Designing a Minibinder Against a Streptomyces SRPBCC Family Protein

The surface covered by the binder centred on a helical stretch of the target, an SRPBCC family protein from an unclassified Streptomyces. This stretch ran from exposed nonpolar side chains and prolines to a cluster of arginines, with strands and loops alongside. All structures and binding effects described here were computed by a predictive model, and none was measured at the bench.

Target sequence: MGTVHAKASGSASAQLVWERYAVYRHWAQWAPQITAVDAPGERIAPGARGTVSSWFGVTVRFRIDDVDETGHTWSWQVRLGPLKVRLLHAVTPTAEGALTTLTLRGPWIVIAPYTPLARLALRRLVRGGRSALPGR

Starting binder sequence: EKKLAEEEEEKEELLRILKKIFLRMYEEFKEVVEEESEGDSDDAEEDERILREFEAFMEALLSGGPGDYDFEFFLRFFEEQ

The predicted pose of the binder on its target:
């Protein structure tokens, strides 16, 4: 079991980044590996369970643990067979937009190689001007 | 002892599955990064650098023999810039 961190900063506002995390249908817009999310409701909520599907046929199960809509933090767990990874996300406003962080806890064989791919996804998450939510 | 041998077999099988999954994920991210480069994105250079780090990791992983790596290898590989 291990712990690794990833982060990204960009020009999207903290509120925009939070909506991209919190609303399931946005996940596929910033995480290229995702084709579909099947979960109850439109937004993450404590205790919600669902699945994430990928282009290459892999489906992982997830459970949302904590959600702090005001503090812009949330945590969840994903499973692929016997492998379980815990994820903790945070969003912080910055002068240029937002900083997001991700803490991964799980087996080293999963979290270590996943980290650079997670960084790429987080960098897409914080980009301004590409949101499905209109800005001015 | 018998359970230890079964755990080692399970770890080897999981590693094989994970290599396949990571290779497929790499291909999806590669396509996205290549599209960014063609679109003249300001972020493309850093994304290409991150992707090259993962490529180097995958090349090292695929060219190494069984047991040539451990968790400290993986961690060090991704912490270096």
């Amino acid at each position: 079991m291990g712990t690794v961190h990833a982060k990204a900063s960009g020009s999207a506002s903290a509120q925009l980044v939070w909506e991209r995390y919190a609303v399931y249908r946005h996940w596929a817009q910033w995480a290229p590996q995702i084709t579909a999310v099947d979960a109850p409701g439109e937004r993450i909520a404590p205790g919600a369970r669902g699945t994430v599907s990928s282009w290459f046929g892999v489906t992982v199960r997830f459970r949302i643990d904590d959600v702090d809509e005001t503090g812009h933090t949330w945590s969840w767990q994903v499973r692929l067979g016997p492998l379980k990874v815990r994820l903790l996300h945070a969003v912080t406003p910055t002068a240029e937009g937002a900083l997001t962080t991700l803490t991964l806890r799980g087996p080293w064989i999963v979290i270590a190689p996943y980290t650079p791919l997670a960084r790429l996804a987080l960098r897409r998450l914080v980009r301004g001007g590409r949101s499905a939510l209109p800005g001015r | 002892e018998k359970k230890l041998a079964e755990e080692e077999e399970e770890k080897e099988e999981l590693l094989r599955i994970l290599k396949k999954i990571f290779l497929r994920m790499y291909e999806e991210f590669k396509e996205v990064v290549e599209e960014e480069s063609e679109g003249d994105s300001d972020d493309a250079e850093e994304d290409e650098r991150i992707l090259r780090e993962f490529e180097a990791f995958m090349e090292a992983l695929l060219s190494g023999g069984p047991g040539d790596y451990d968790f400290e290898f993986f961690l060090r590989f991704f912490e270096e810039q």

The binder had three helices. Each step made several substitutions in the template, meaning the best design so far, so each outcome belonged to the whole combination.

1. I21R+L75V was predicted to weaken binding. Binder Ile21, in helix 1, had grazed target Phe56, Val58 and Leu80, while Leu75, in helix 3, had rested on target Trp108. The variant could not be placed reliably, but a charge beside nonpolar residues and a shorter side chain at the tryptophan were both plausible costs.

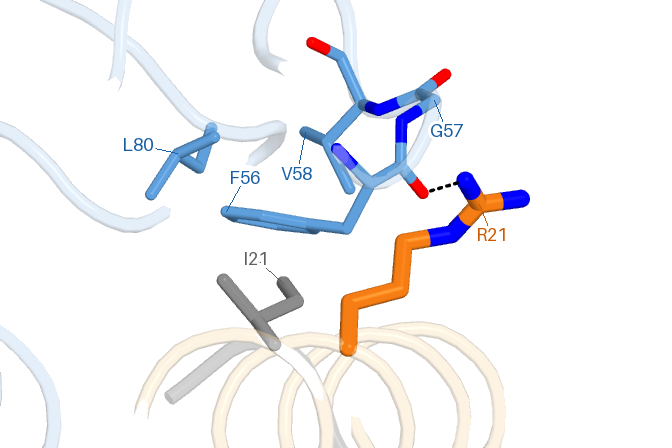
I21R is shown near target Phe56, Val58 and Leu80, with the old side chain gray, the new one orange and target residues blue. These views use one predicted model apiece and draw its polar contacts as dashes; a bond that most other predictions lack is treated as absent in the text.

2. With F22E+F29H, computed binding went down. In helix 1, Phe22 had covered target Val110, Pro113 and Tyr114, and Phe29 had lain among target Pro32, Gln33, Leu117, Leu120 and Ala121. No dependable arrangement emerged. Burying polar groups on these mostly nonpolar patches probably cost hydration with little in return.

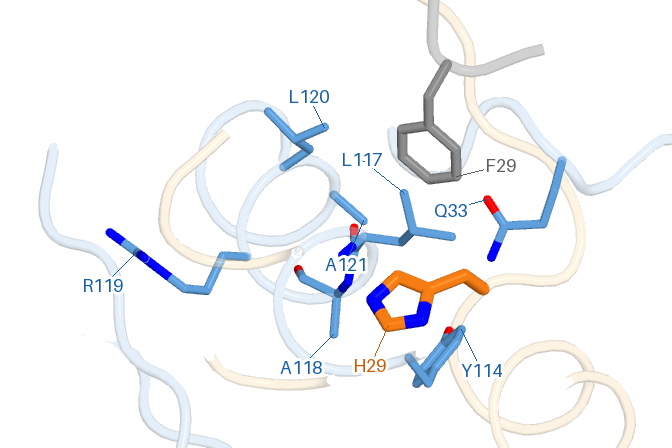
F29H is overlaid on the template's pose, near target Gln33, Leu117, Leu120 and Ala121.

3. F57Y+E72K was predicted to boost binding, and the variant became the template. In helix 2, Tyr57 kept the phenylalanine's contact with target Pro113 and added Ala112, while binder Ile21 settled against target Val58. Position 72, in helix 3, had no lasting contact before or after. Broader packing may have helped, although an effect of the charge reversal could not be excluded.

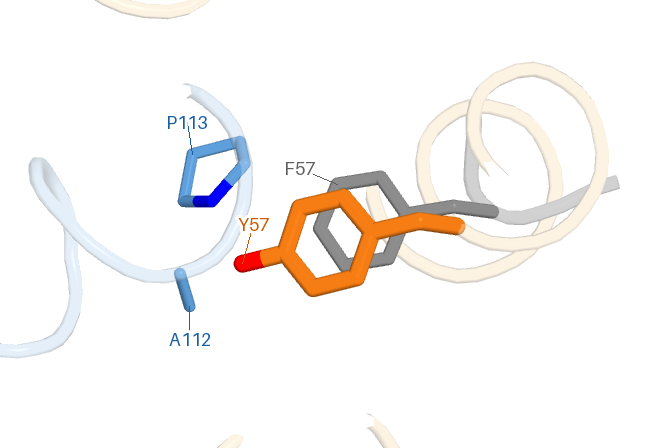
F57Y is shown with target Ala112 and Pro113.

4. E28L+D43A was predicted to strengthen binding and was carried forward. In helix 1, Leu28 touched target Trp55, as glutamate had, and also reached Pro32 and Gln33. In helix 2, Ala43 gave up a salt bridge to target Arg123 but kept the backbone hydrogen bond. The added nonpolar coverage may have outweighed the lost charge pair.

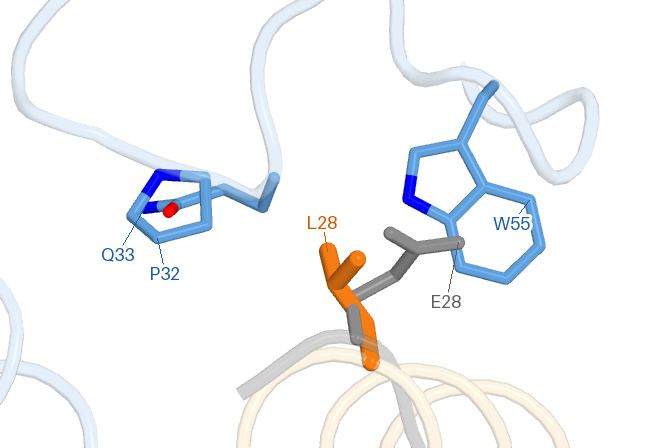
E28L is shown with target Pro32, Gln33 and Trp55.

5. A43M+L51M+E53I+F78Y was predicted to diminish binding greatly. In the template, Ala43 had hydrogen-bonded to target Arg123, Leu51 had met target Leu120, Glu53 had paired with target Arg119, and Phe78 had touched target Val4. Isoleucine could not preserve that salt bridge, but without a trustworthy model of the complex the cause stayed open.

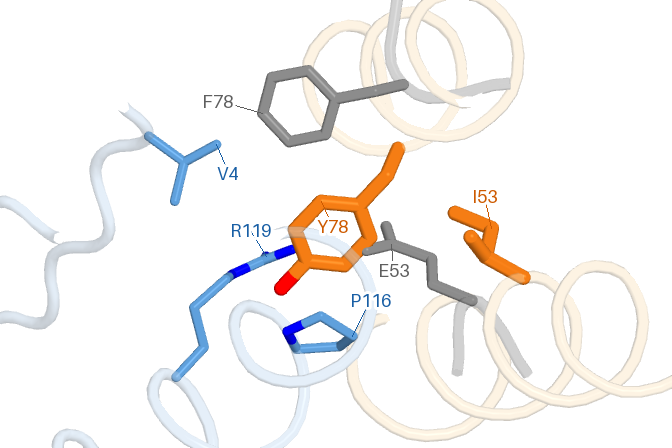
F78Y and E53I are overlaid on the template's pose, with target Val4, Pro116 and Arg119.

6. Computed binding went down sharply with V33I+E36D. Near the end of helix 1, Val33 had contacted target Leu120, and Glu36 had formed salt bridges with target Arg124 and Arg127. The new contacts were uncertain. Both substitutions preserved chemical character, so altered bulk or reach may have mattered in this combination.

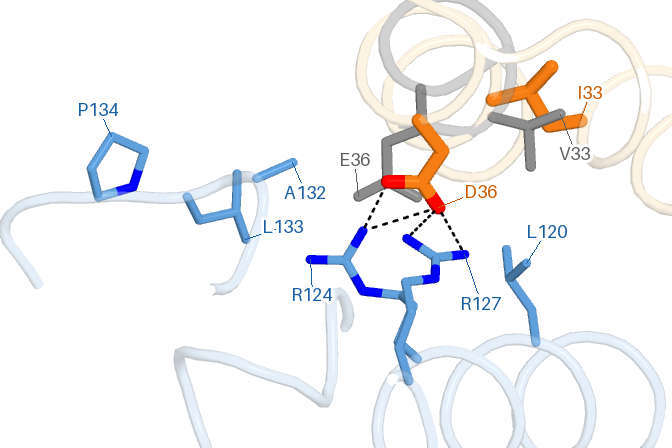
E36D and V33I are shown with target Leu120, Arg124 and Arg127.

7. The G39N+F54H variant was predicted to bind worse. In helix 2, His54 retained the phenylalanine's contacts with target Pro113, Pro116 and Leu117 and added a hydrogen bond to the Pro113 backbone, while binder Phe74 lost touch with that proline. Binder loop position 39 had no steady partner either way. The new bond perhaps failed to repay the burial of a polar ring.

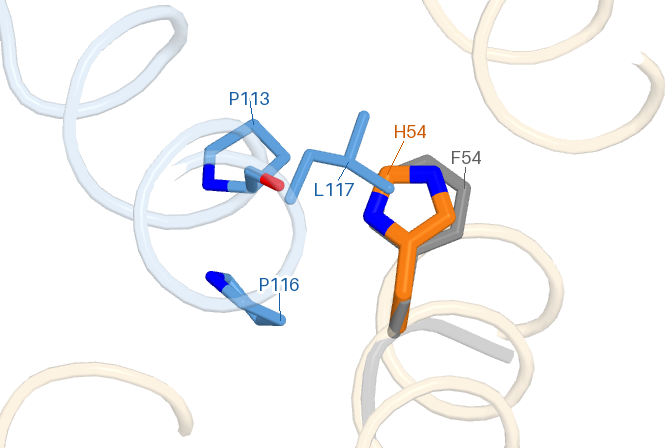
F54H is shown with target Pro113, Pro116 and Leu117.

8. L28K+F29L+E53R+L75E was predicted to be severely damaging. Binder Leu28 and Phe29 had both covered target Pro32 and Gln33, Glu53 had paired with target Arg119, and Leu75 had lacked a stable contact in this template. The variant's placement was unresolved; reduced packing and repulsion between binder Arg53 and target Arg119 were reasonable suspects.

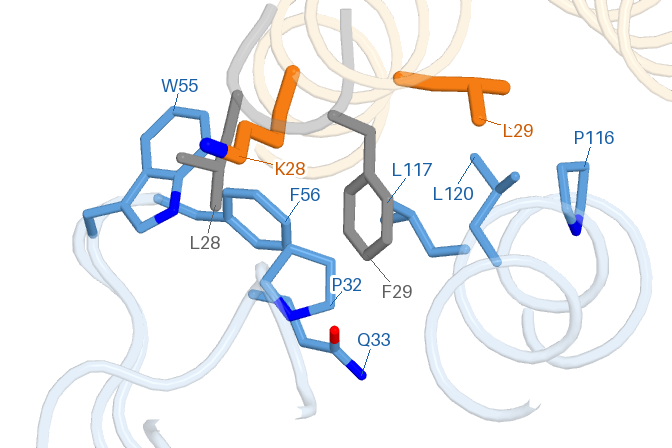
F29L and L28K are shown with target Pro32, Gln33, Trp55, Leu117 and Leu120.

9. E7S+M25Q was predicted to weaken binding substantially. Both sites lay in helix 1, where Glu7 had no regular partner but Met25 had nestled against target Phe56, Tyr114 and Leu117. No convincing complex resulted. Glutamine is close to methionine in size, but its amide probably suited this hydrophobic pocket poorly.

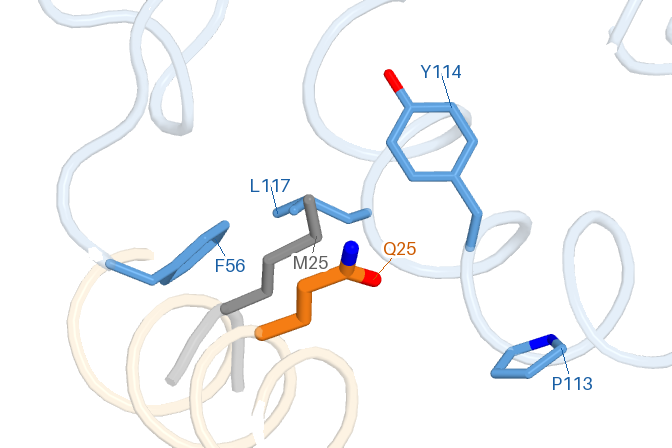
M25Q is shown with target Phe56, Tyr114 and Leu117.

10. After L15W+E36M, computed binding went far down. In helix 1, Trp15 only brushed target Ile109, as leucine had. Met36 leaned on target Arg127, but the salt bridges to Arg124 and Arg127 disappeared. Losing that charge complementarity seemed the likelier cause, despite a new contact between binder Ile21 and target Phe56.

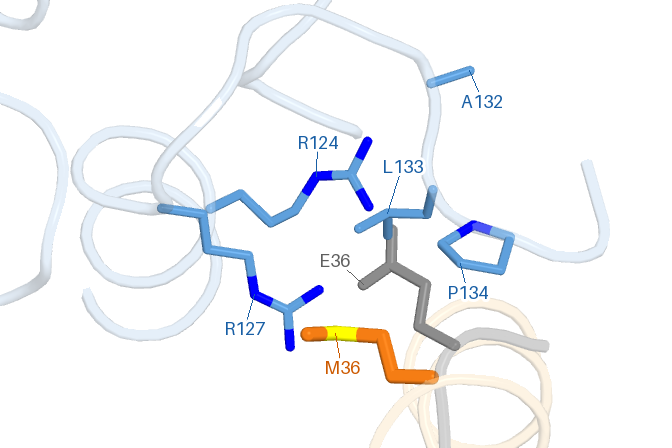
E36M is shown with target Arg124 and Arg127.

11. E1Q+E36D+A43Y+L61M was predicted to be advantageous, and all four substitutions entered the template. Tyr43 kept the backbone bond to target Arg123 and lay against Arg123 and Arg127, whose flat charged groups suit aromatic rings. Met61, in helix 2, reached target Ile109 and Pro113, where leucine had made no steady contact. Asp36 paired only with target Arg124, but binder Asp40 took over the bridge to Arg127. Binder Leu14 gained target Pro82, Phe74 lost target Pro113, and position 1 stayed uninvolved. E36D had also appeared in step 6, so the loss there did not rule out aspartate.

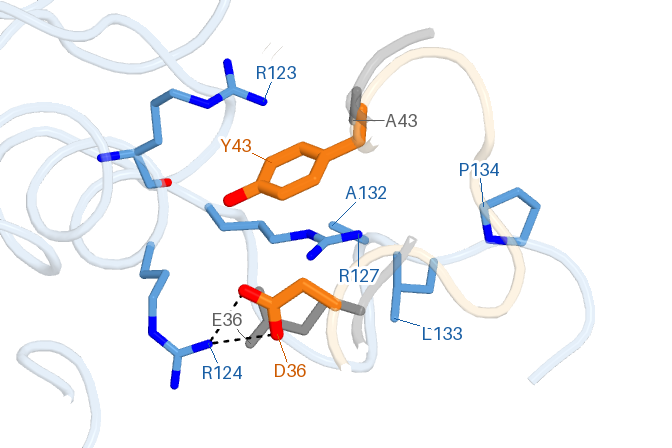
E36D and A43Y are shown with target Arg123, Arg124 and Arg127.

12. The F22M+Y43D+I50L+F54H variant was predicted to bind much worse. Binder Phe22 and Phe54 had shared target Pro113 and Leu117, Ile50 had covered target Pro116, Arg119 and Leu120, and Tyr43 had met the target's arginines. The new geometry was unreliable, but reshaping so many packed side chains together probably spoiled the fit.

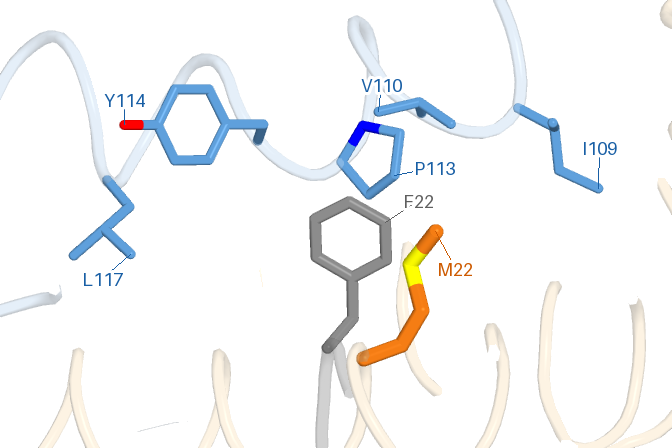
F22M is shown with target Val110, Pro113, Tyr114 and Leu117.

13. M25F+Y43D+R49Q+Q81V was predicted to diminish binding markedly. Binder Met25 had fitted against target Gln33, Tyr114 and Leu117, Arg49 had sat near the like-charged target Arg119, and terminal Gln81 had skimmed target Met1. No clear binding mode was found. Crowding by a rigid Phe25 or loss of the binder's Tyr43 ring may have outweighed any relief of repulsion.

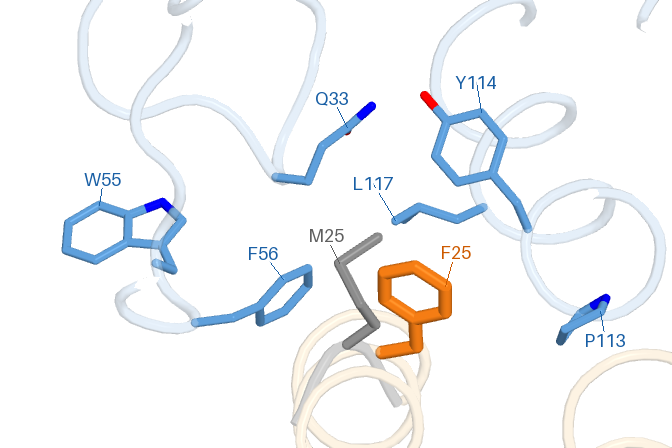
M25F is shown with target Gln33, Phe56, Tyr114 and Leu117.

14. L14F+L75H was predicted to be tolerated, leaving binding about the same, and the template was retained. In helix 1, Phe14 met target Pro82 and Leu83 just as leucine had, suggesting room for either hydrophobic residue. Binder position 75 remained outside the interface.

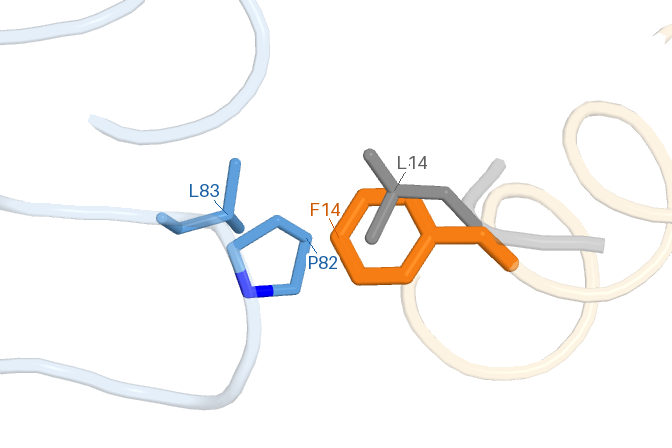
L14F is shown with target Pro82 and Leu83.

15. Computed binding went down steeply with L14R+F22R+V32L+E46Q. Binder Leu14 and Phe22 had occupied nonpolar patches, Val32 had touched target Pro32 and Arg124, and Glu46 had rested on target Arg123. Although the variant could not be positioned with confidence, its arginines were likely poor matches for hydrophobic sites on an already positive face.

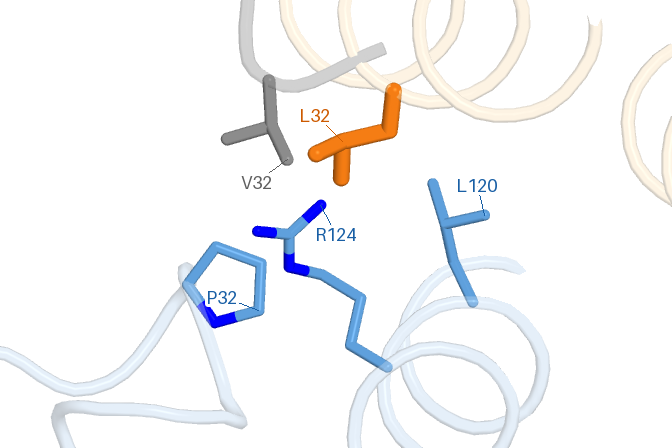
V32L is shown with target Pro32, Leu120 and Arg124.

16. L14F+F29M was predicted to weaken binding. Met29 kept target Leu117 and Leu120 and gained Pro116, but released Pro32 and Gln33. The binder shifted: Phe14 disengaged, Leu15 lost target Ile109, and Leu18 lost target Leu83 and Val110. In exchange, binder Arg24 hydrogen-bonded to the backbone of target Trp55, and Leu28 reached target Phe56 and Leu117. Since L14F had been tolerated in step 14, suspicion fell mainly on F29M.

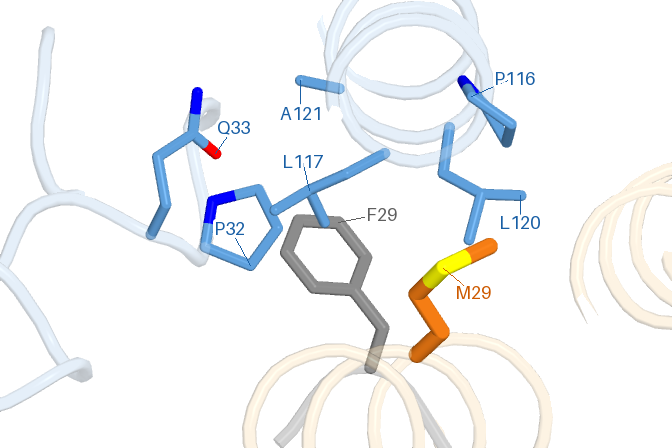
F29M is shown with target Pro32, Gln33, Pro116, Leu117 and Leu120.

17. F22L+R24G+F74L+F77K was predicted to be highly damaging. Binder Phe22 had spanned the central nonpolar patch, Arg24 had lain on target Phe56, Phe74 had touched target Ile109, and Phe77 had lacked a steady target partner. The new contacts could not be established. Smaller side chains may have left gaps, and glycine may have loosened helix 1.

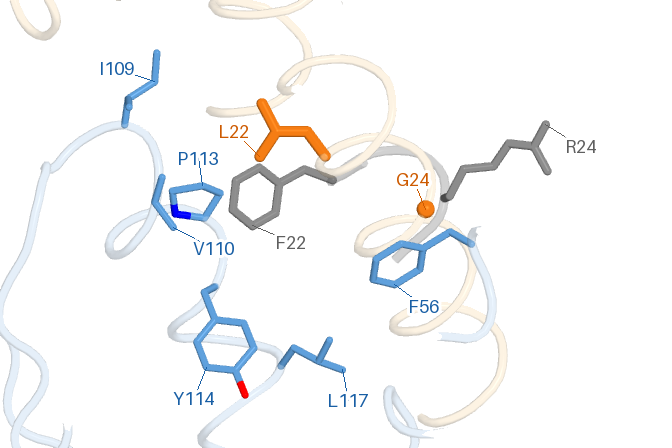
F22L and R24G are shown with target Phe56, Val110, Pro113, Tyr114 and Leu117.

The best design overall came from step 11 and was predicted to bind far better than the start, through a confidently modelled interface. It carried E1Q+E28L+E36D+D43Y+F57Y+L61M+E72K.

Final binder sequence: QKKLAEEEEEKEELLRILKKIFLRMYELFKEVVEEDSEGDSDYAEEDERILREFEAYMEAMLSGGPGDYDFKFFLRFFEEQ

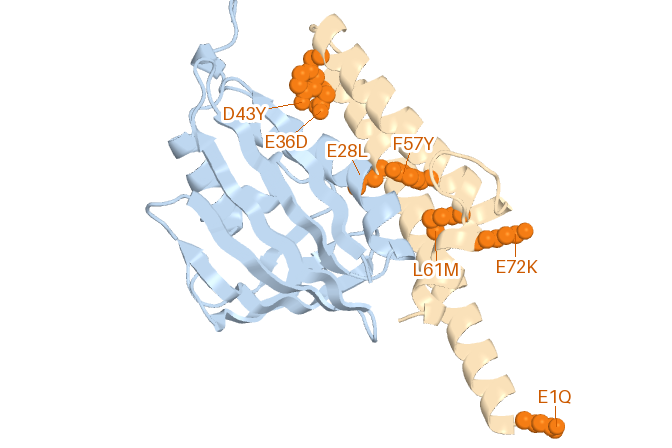
The whole final complex is shown with the target pale blue, the binder pale orange and side chains that differ from the start as orange spheres.

Although no substitution was tested alone, the predictions favored a hydrophobic centre on the binder: phenylalanines at 22, 29 and 54, flexible Met25 and branched Ile50, together covering the target helix from Val110 to Leu120. The better designs extended this patch with Leu28 toward target Pro32 and Gln33, and with Tyr57 and Met61 around target Pro113. Opposite the target's arginines, the favored binder presented acidic residues at 36, 40, 47 and 53 and a tyrosine at 43, while position 14 could accept leucine or phenylalanine. The predictions disfavored combinations that put polar or charged groups into the centre, replaced its aromatic rings, or removed the negative charge at binder position 36 or 53.